Sequence changes in a minibinder against a protein-tyrosine-phosphatase

The target is a protein-tyrosine-phosphatase from Bacillota.

Target sequence: MKKIVFVCLGNICRSPMAEFVMKDLTNQYEIESRATSNWEHGNPIHQGTQKIFRSHGVPYDASKTSLQISDQDFRTFDLILGMDENNVADLKRMAPPGTEHKIHLFAGESVPDPWYTGDFEETYRRVLAGCQEWLDRLED

Starting sequence of the 78-residue binder: QKEELRRIFRRKEAESPGQSVLDMMRDLAREHPVFRPVAYAVHRAYASQGRALDPAFQAEIRREFAAATERHLEENFQ

Predicted structure:
């Protein structure tokens, strides 16, 4: 089973949103999310993202907490998707030898960080569209 | 336009002495999108250091946010 990980800076807003939206769209892949940083380590999914899940009927694991991507994660996952260009740059800097080829940008337009915009609905629309686009690519 | 943006930044700093540096940067960037690129850049640079966000580190981040904001304004505004 192909293993996919979504990655953003804090793993509380964008990458958990992508994780559970994608899990709702498919059961064909092992799907997780991680952070590039450790500042949110152990903290739950942001309230704004949880509200999105409830209002759009997206099932999610309320006990999930932020976890920084590890060297083992780089080796374990087949596809590592940064939510924006800065996430991708940080992932490439962090990547152990032989794993950089797994790293891609999630969407052609960077997914906006609702921590800074306050607009979780716009982030959801971008995340949903990006997840659907990835499913199409993965089925080809 | 620079001087108006400097006044906005200084006012936010003055209003936020008990606020965490992350919340201050977030609130400023939400109210005034011109500050989003610099707020995100500073957030990213310091978050990747793996240090606990204690008061001394927050003070260091506040100083860098002020300096980075001034550079941003000098480079991008009249």
């Amino acid at each position: 089973m192909k293993k996919i990980v979504f990655v953003c800076l804090g793993n509380i807003c964008r990458s958990p949103m992508a994780e559970f939206v994608m899990k709702d769209l498919t059961n064909q892949y092992e799907i997780e999310s991680r952070a590039t940083s450790n500042w949110e380590h152990g903290n739950p999914i942001h309230q704004g993202t949880q509200k999105i899940f409830r209002s759009h009927g997206v099932p999610y694991d309320a006990s999930k907490t932020s976890l920084q991507i590890s060297d083992q994660d780089f080796r374990t996952f087949d596809l590592i998707l940064g939510m924006d260009e800065n996430n991708v740059a940080d992932l490439k800097r962090m990547a152990p030898p032989g794993t950089e080829h797994k790293i891609h940008l999630f969407a052609g337009e960077s997914v906006p960080d609702p921590w800074y915009t306050g607009d979780f609905e716009e982030t959801y629309r971008r995340v949903l569209a990006g997840c659907q686009e990835w499913l199409d690519r993965l089925e080809d | 336009q620079k001087e108006e943006l400097r006044r906005i930044f200084r006012r936010k700093e003055a209003e936020s002495p008990g606020q965490s540096v992350l919340d201050m940067m977030r609130d400023l960037a939400r109210e005034h999108p011109v500050f989003r690129p610099v707020a995100y850049a500073v957030h990213r640079a310091y978050a990747s250091q793996g240090r606990a966000l204690d008061p001394a580190f927050q003070a260091e981040i506040r100083r860098e946010f002020a300096a980075a904001t001034e550079r941003h304004l000098e480079e991008n505004f009249q």

All structures and binding outcomes here are computed predictions, not measurements.

Q: Does p.Arg30Val compromise the predicted binding of the starting design?

A: No, predicted binding is about the same. Arg30, in the binder's second helix, hydrogen-bonds to the backbone of target Pro114 and Trp115 and rests against Tyr116 and Gly118. Valine keeps only the Tyr116 contact, which suggests that those hydrogen bonds bring little net benefit. The starting design remains the running best.

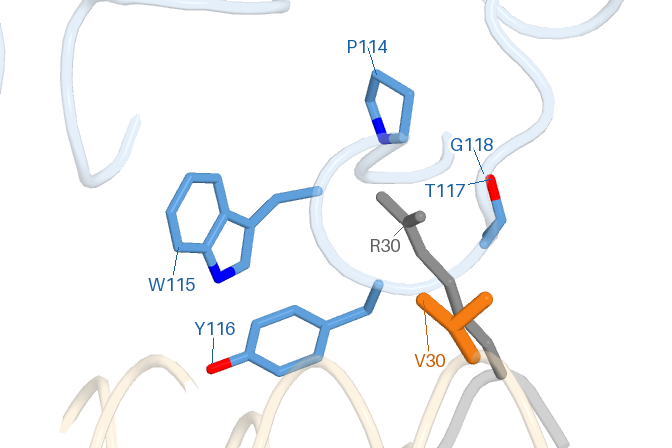
The p.Arg30Val change, with the old side chain gray, the new one orange and target residues Pro114 to Gly118 blue. Here and below, any dashes link polar atoms that lie close in one sampled model; only those that persist from model to model count as bonds in the text.

Q: What consequence does p.Ala39Arg + p.Tyr46Met have for binding?

A: Predicted binding becomes far weaker. Both positions lie in the binder's third helix, where Ala39 meets target Tyr116 and Tyr46 meets target Trp39. The mutant cannot be placed reliably on the target. Arginine may crowd the first site, or methionine may replace the aromatic ring poorly, but the two effects cannot be separated.

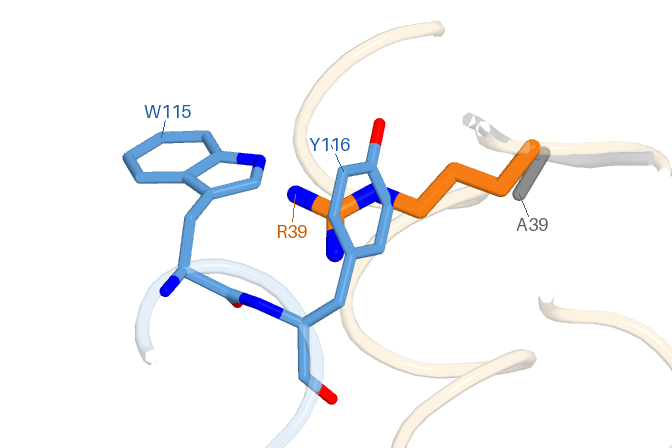
The p.Ala39Arg change, overlaid on the earlier design's pose, near target Trp115 and Tyr116.

Q: Is the p.Arg30Asn mutant predicted to bind less well than the running best?

A: Yes, weaker binding is predicted. No dependable bound structure emerges to show what becomes of arginine's contacts. Since valine is tolerated here, shortening alone is an unlikely cause. Asparagine's low preference for helices may contribute.

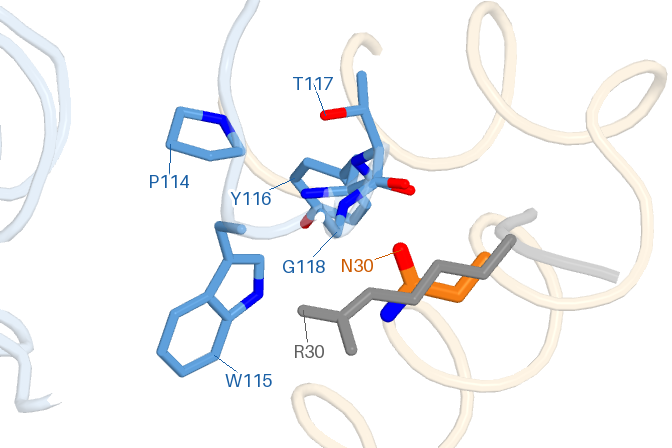
The p.Arg30Asn change beside target residues Pro114 to Gly118.

Q: Would the p.Ala39Trp + p.Leu53Val mutant outcompete the running best for the target?

A: No, it is predicted to lose by a wide margin. Binder Ala39 sits against target Tyr116, while Leu53, in the loop after the binder's third helix, touches target Trp39. The mutant's placement is uncertain. Too much bulk at one site and too little reach at the other are both possible.

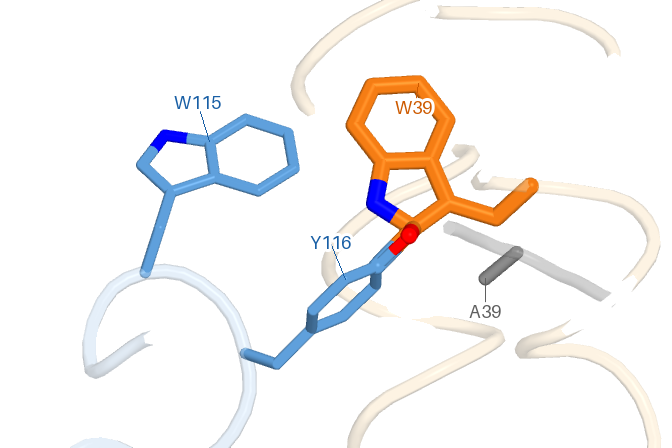
The p.Ala39Trp change with target Trp115 and Tyr116.

Q: Could you say whether p.Arg51Leu is a favourable change for binding?

A: No, it is predicted to be very unfavourable. Arg51, in the same binder loop, hydrogen-bonds to target Trp39 through its backbone. Leucine could in principle do the same, and the mutant has no trustworthy bound structure, so the contacts leave this loss unexplained.

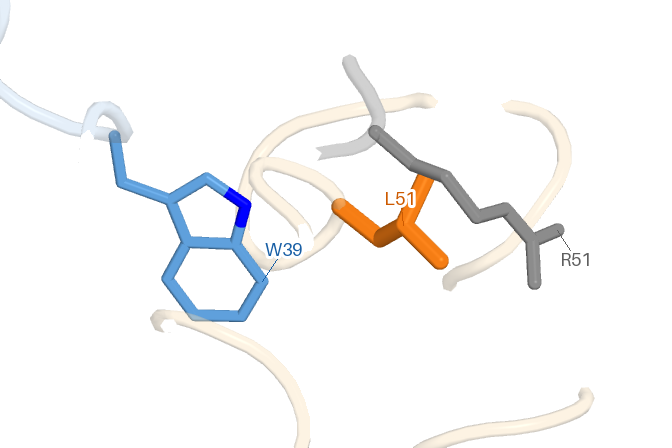
The p.Arg51Leu change, overlaid on the earlier design's pose, beside target Trp39.

Q: Tell me if p.Gly50His + p.Arg51Tyr compromises binding.

A: Yes, predicted binding is compromised. In the running best, loop residue Gly50 only grazes target Asn38, next to the backbone bond from binder Arg51 to target Trp39. How the mutant sits is unresolved. Two new rings might reshape the loop, although the pair is less damaging than leucine alone at position 51.

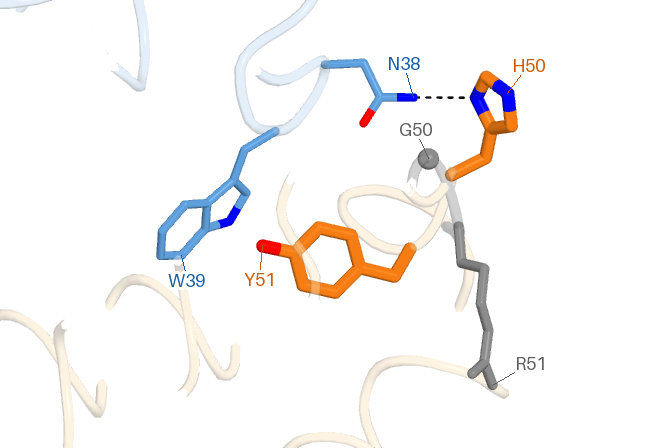
The p.Gly50His + p.Arg51Tyr changes near target Asn38 and Trp39.

Q: What consequence does p.Gly50Gln have for binding?

A: Predicted binding becomes much weaker, and no reliable complex is obtained. Binder Gly50's faint contact with target Asn38 hardly accounts for this. Glycine allows backbone angles that other residues resist, so the loop may depend on its flexibility, though that does not explain why the preceding double mutant suffers less.

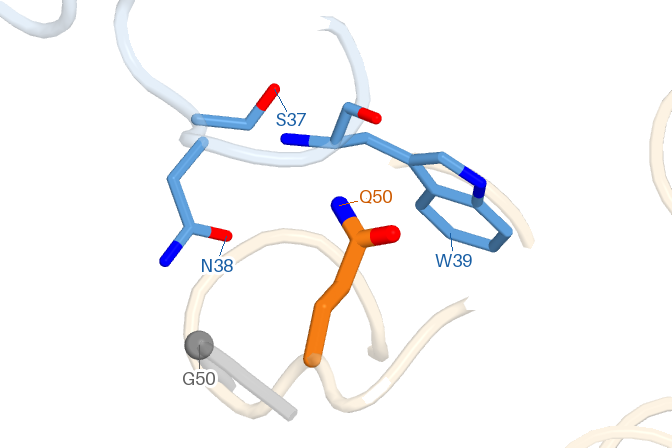
The p.Gly50Gln change with target Ser37, Asn38 and Trp39.

Q: Is the p.Ala47Leu mutant expected to bind less well than the running best?

A: Yes, far weaker binding is expected. Ala47, in the binder's third helix, lies against target Trp39. The mutant's own contacts cannot be read with confidence, but a likely inference is that a methyl group fits this space and a branched leucine does not.

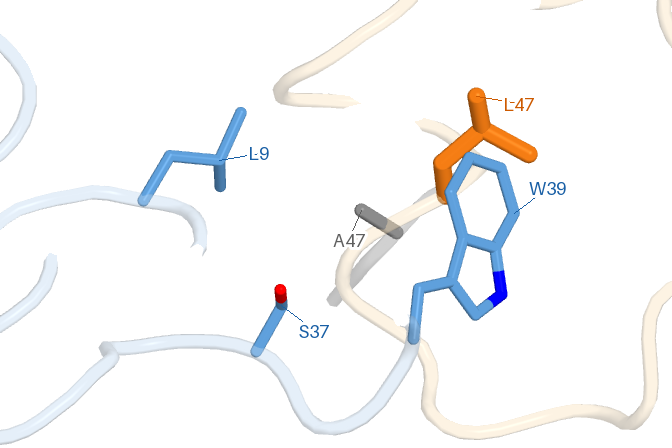
The p.Ala47Leu change, overlaid on the earlier design's pose, among target Leu9, Ser37 and Trp39.

Q: Would a mutant carrying only p.Ala39Trp outcompete the running best?

A: No, it is expected to lose heavily, and it finds no convincing position on the target. Tryptophan is therefore damaging even with binder Leu53 intact. Alanine probably lets the helix approach target Tyr116 more closely than a large side chain permits, which also fits the earlier mutant containing arginine here.

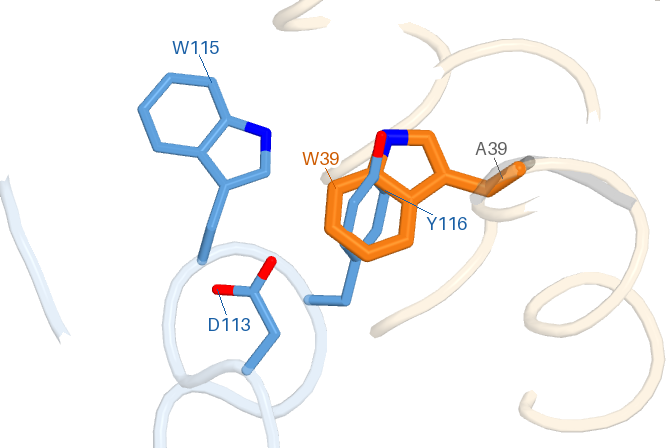
The p.Ala39Trp change, overlaid on the earlier design's pose, near target Asp113, Trp115 and Tyr116.

Q: Is p.Arg30Gln a favourable change for binding the target?

A: Yes, it is predicted to be favourable, and this mutant becomes the running best. Glutamine keeps the hydrogen bond to the target's Trp115 backbone and the contact with Tyr116, while giving up Pro114 and Gly118. It may suit the site because it offers a hydrogen-bonding group that valine lacks, with more reach and a better helix preference than asparagine, and without arginine's charge.

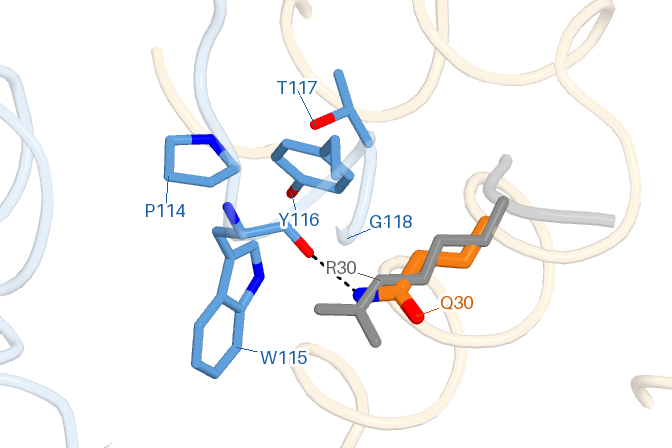
The p.Arg30Gln change alongside target residues Pro114 to Gly118.

Q: Tell me if p.Arg26Lys + p.Ala39Ser compromises binding.

A: Yes, modelled binding is weaker. Lysine in the binder's second helix still touches target Trp115, and serine still touches target Tyr116. Elsewhere, binder Arg36 loses a hydrogen bond to the Tyr116 backbone. Even these conservative changes may shift the local fit, though neither can be blamed individually.

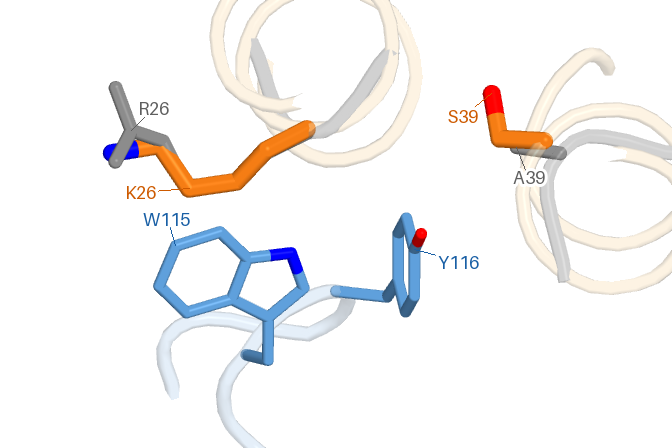
The p.Arg26Lys + p.Ala39Ser changes with target Trp115 and Tyr116.

Q: What consequence does p.Leu53Arg have for binding?

A: Predicted binding falls sharply, leaving the bound arrangement uncertain. In the running best, Leu53 joins binder Leu22, Tyr46, Phe57 and Ile61 around target Trp39. A long, charged side chain probably disrupts this largely nonpolar pocket for the indole ring.

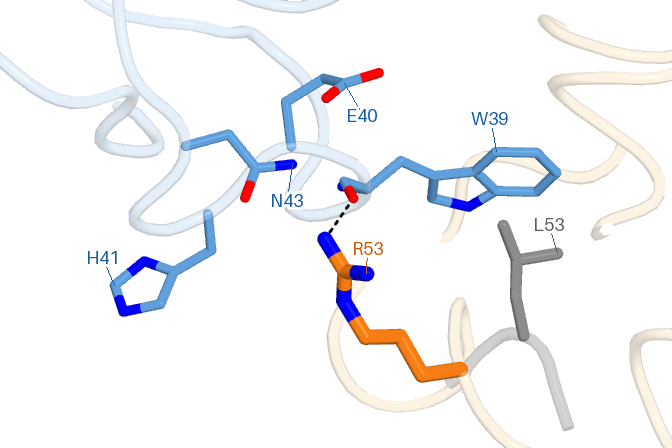
The p.Leu53Arg change near the target's Trp39, Glu40, His41 and Asn43.

Q: Is the p.Tyr40Glu + p.Ala52Glu mutant predicted to bind less well than the running best?

A: No, better binding is predicted, and both changes are carried forward. Tyr40, in the binder's third helix, hydrogen-bonds to target Asp84 and touches Asn86 and Tyr116, whereas glutamate retains only the Tyr116 contact. Binder loop position 52 has no lasting contact with the target before or after. The contacts do not explain the gain, and neither change can take the credit alone.

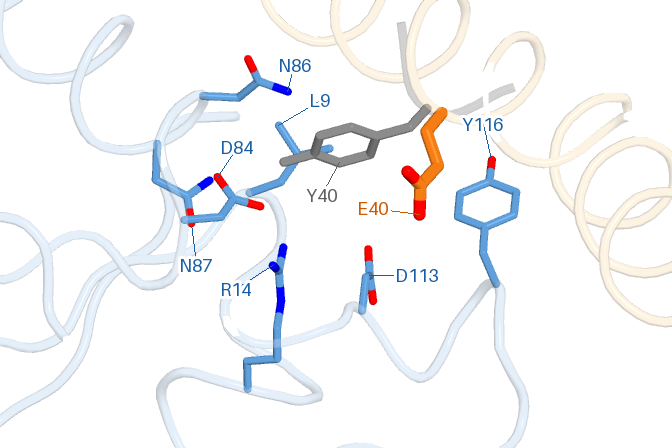
The p.Tyr40Glu change amid target residues including Arg14, Asp84, Asn86, Asp113 and Tyr116.

Q: Would the p.Arg36Leu mutant outcompete the running best for the target?

A: No, it is predicted to fall far behind. Arg36, in the binder's third helix, hydrogen-bonds to the backbone of target Tyr116 and lies against that residue and Thr117. Leucine only brushes Tyr116. Binder Ala29 and Ala39 also lose touch with Tyr116, and binder Arg44 loses its hydrogen bond to target Asn86. New contacts from binder Arg26 and Gln30 to Tyr116 do not compensate, suggesting that Arg36 helps seat the whole helix.

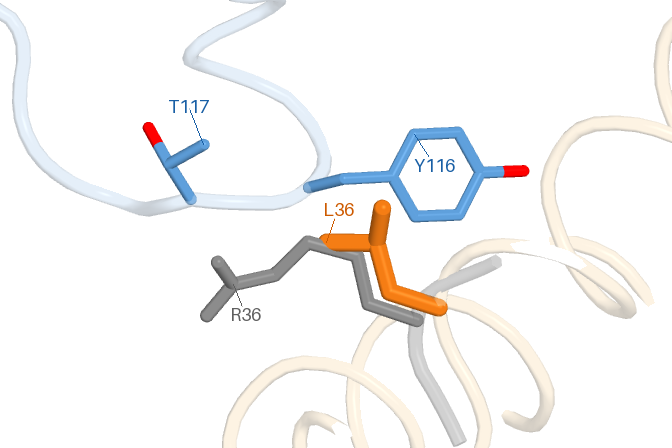
The p.Arg36Leu change beside target Tyr116 and Thr117.

Q: Could you say whether p.Arg44His is a favourable change for binding?

A: Yes, the prediction is favourable, and the change joins the running best. Arg44, in the binder's third helix, hydrogen-bonds to target Asn86 and forms a salt bridge with Asp90. Histidine rests against both and hydrogen-bonds to Asp90, while binder Ala47 gains a contact with target Leu9. The compact ring may allow a closer fit that outweighs the lost salt bridge.

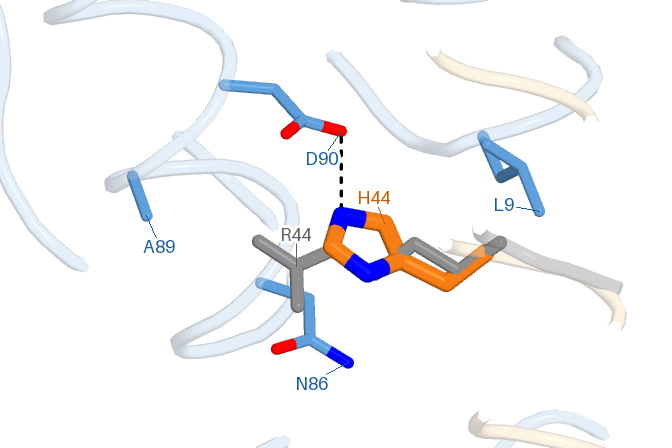
The p.Arg44His change with target Leu9, Asn86, Ala89 and Asp90.

Q: Tell me if p.Ala56Glu compromises binding.

A: No, predicted binding is essentially intact. Position 56, in the binder's fourth helix, makes no persistent target contact as either alanine or glutamate, so the added charge probably faces solvent. With no clear gain, the running best keeps alanine.

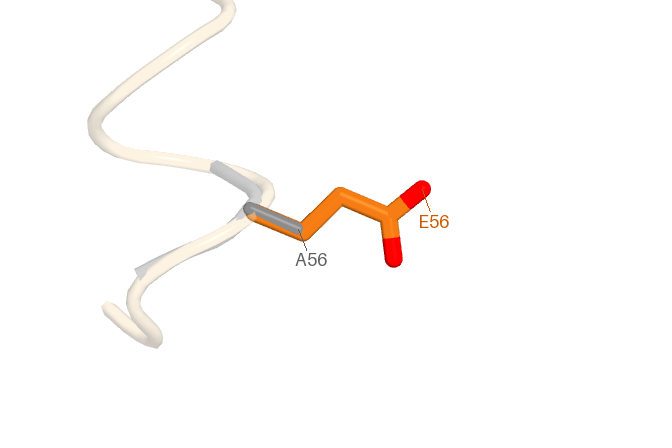
The p.Ala56Glu change, with no target residue near enough to be drawn.

Q: What consequence does p.Leu22Phe have for binding?

A: Computed binding becomes weaker. Leu22, in the binder's second helix, touches target Trp39. Phenylalanine does too, but binder Ile61 loses its own contact with that tryptophan. The larger ring appears to take up room at a neighbour's expense, so added hydrophobic bulk need not improve a pocket.

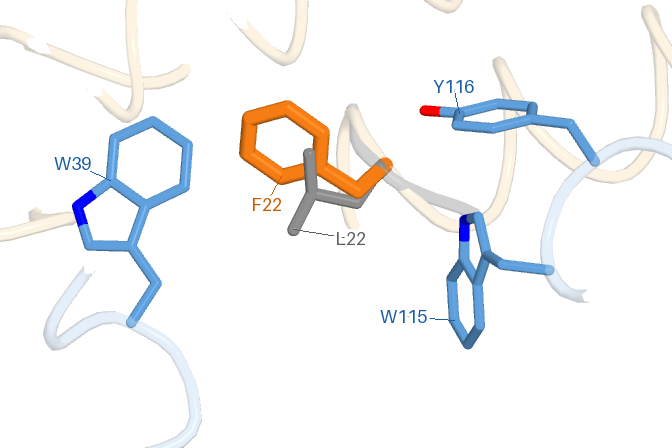
The p.Leu22Phe change near target Trp39, Trp115 and Tyr116.

Q: Is the p.Glu40Ala + p.Ala47Leu mutant expected to bind less well than the running best?

A: Yes, much weaker binding is predicted, with no well-defined complex. Binder Glu40 touches target Tyr116 and sits near the like charge of Asp113, while binder Ala47 meets target Leu9 and Trp39. Leucine at position 47 is very harmful by itself in the starting design, making it the likelier cause. Any benefit from removing the charge repulsion remains unknown.

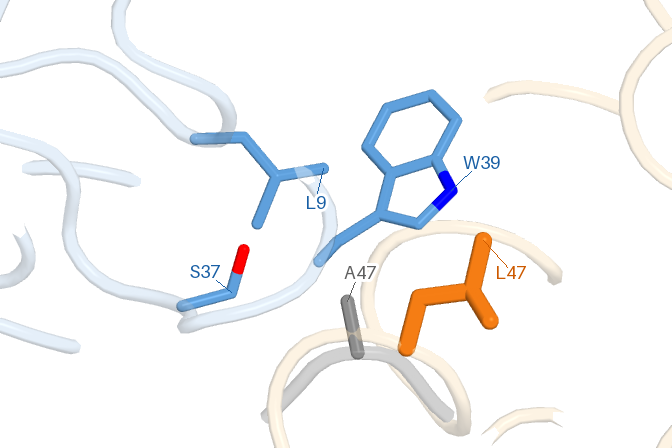
The p.Ala47Leu change among target Leu9, Ser37 and Trp39.

Q: Would the p.Arg26Gly + p.Ser48Asn mutant outcompete the running best for the target?

A: No, it is predicted to lose by a large margin. Binder Arg26 lies against target Trp115, whereas glycine scarcely reaches Trp115 or Tyr116. In the binder's third helix, asparagine preserves serine's hydrogen bond to target Asp90. Binder Leu22 gains a backbone hydrogen bond to target Trp115, and binder Gln30 a contact with target Gly118. Lost packing and glycine's tendency to loosen helices are plausible causes, but neither change is tested alone.

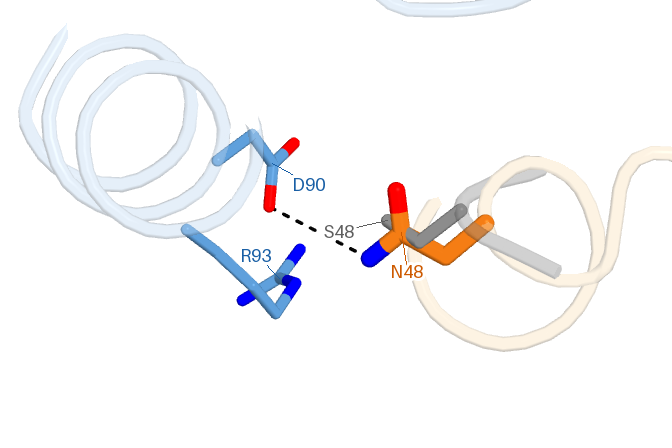
The p.Ser48Asn change beside target Asp90 and Arg93.

The best design overall carries p.Arg30Gln + p.Tyr40Glu + p.Arg44His + p.Ala52Glu and is predicted to bind far better than the starting design.

Its sequence is: QKEELRRIFRRKEAESPGQSVLDMMRDLAQEHPVFRPVAEAVHHAYASQGRELDPAFQAEIRREFAAATERHLEENFQ

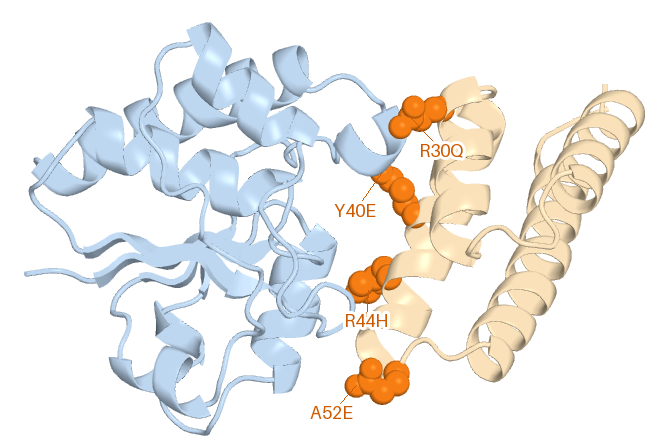
The whole final complex, with the target pale blue, the binder pale orange and the side chains that differ from the start as orange spheres.

The predictions favour a binder that fits closely around two aromatic residues of the target, Trp39 and Tyr116. Trp39 is surrounded by binder Leu22, Tyr46, Ala47, Leu53, Phe57 and Ile61, with a backbone hydrogen bond from Arg51. Tyr116 is met by binder Ala29, Arg36, Ala39 and Glu40. Binder His43 bridges both rings and target Leu9, although no mutant tests its importance. Within this core, the preferred side chains are alanine at binder positions 39 and 47 and leucine at 22 and 53.

Around the core, the predictions favour polar side chains of suitable reach. These are glutamine at binder position 30 for the target's Trp115 backbone, arginine at 36 for Tyr116 and Thr117, and histidine at 44 for Asn86 and Asp90. Arginine at binder position 26, against target Trp115, and glutamates at 40 and 52 are also preferred, though only on the evidence of paired changes.

For predicted binding, the things to avoid in the binder are bulk at positions 39 and 47, phenylalanine at 22, asparagine at 30, leucine at 36, arginine at 53, and replacement of the loop residues Gly50 and Arg51.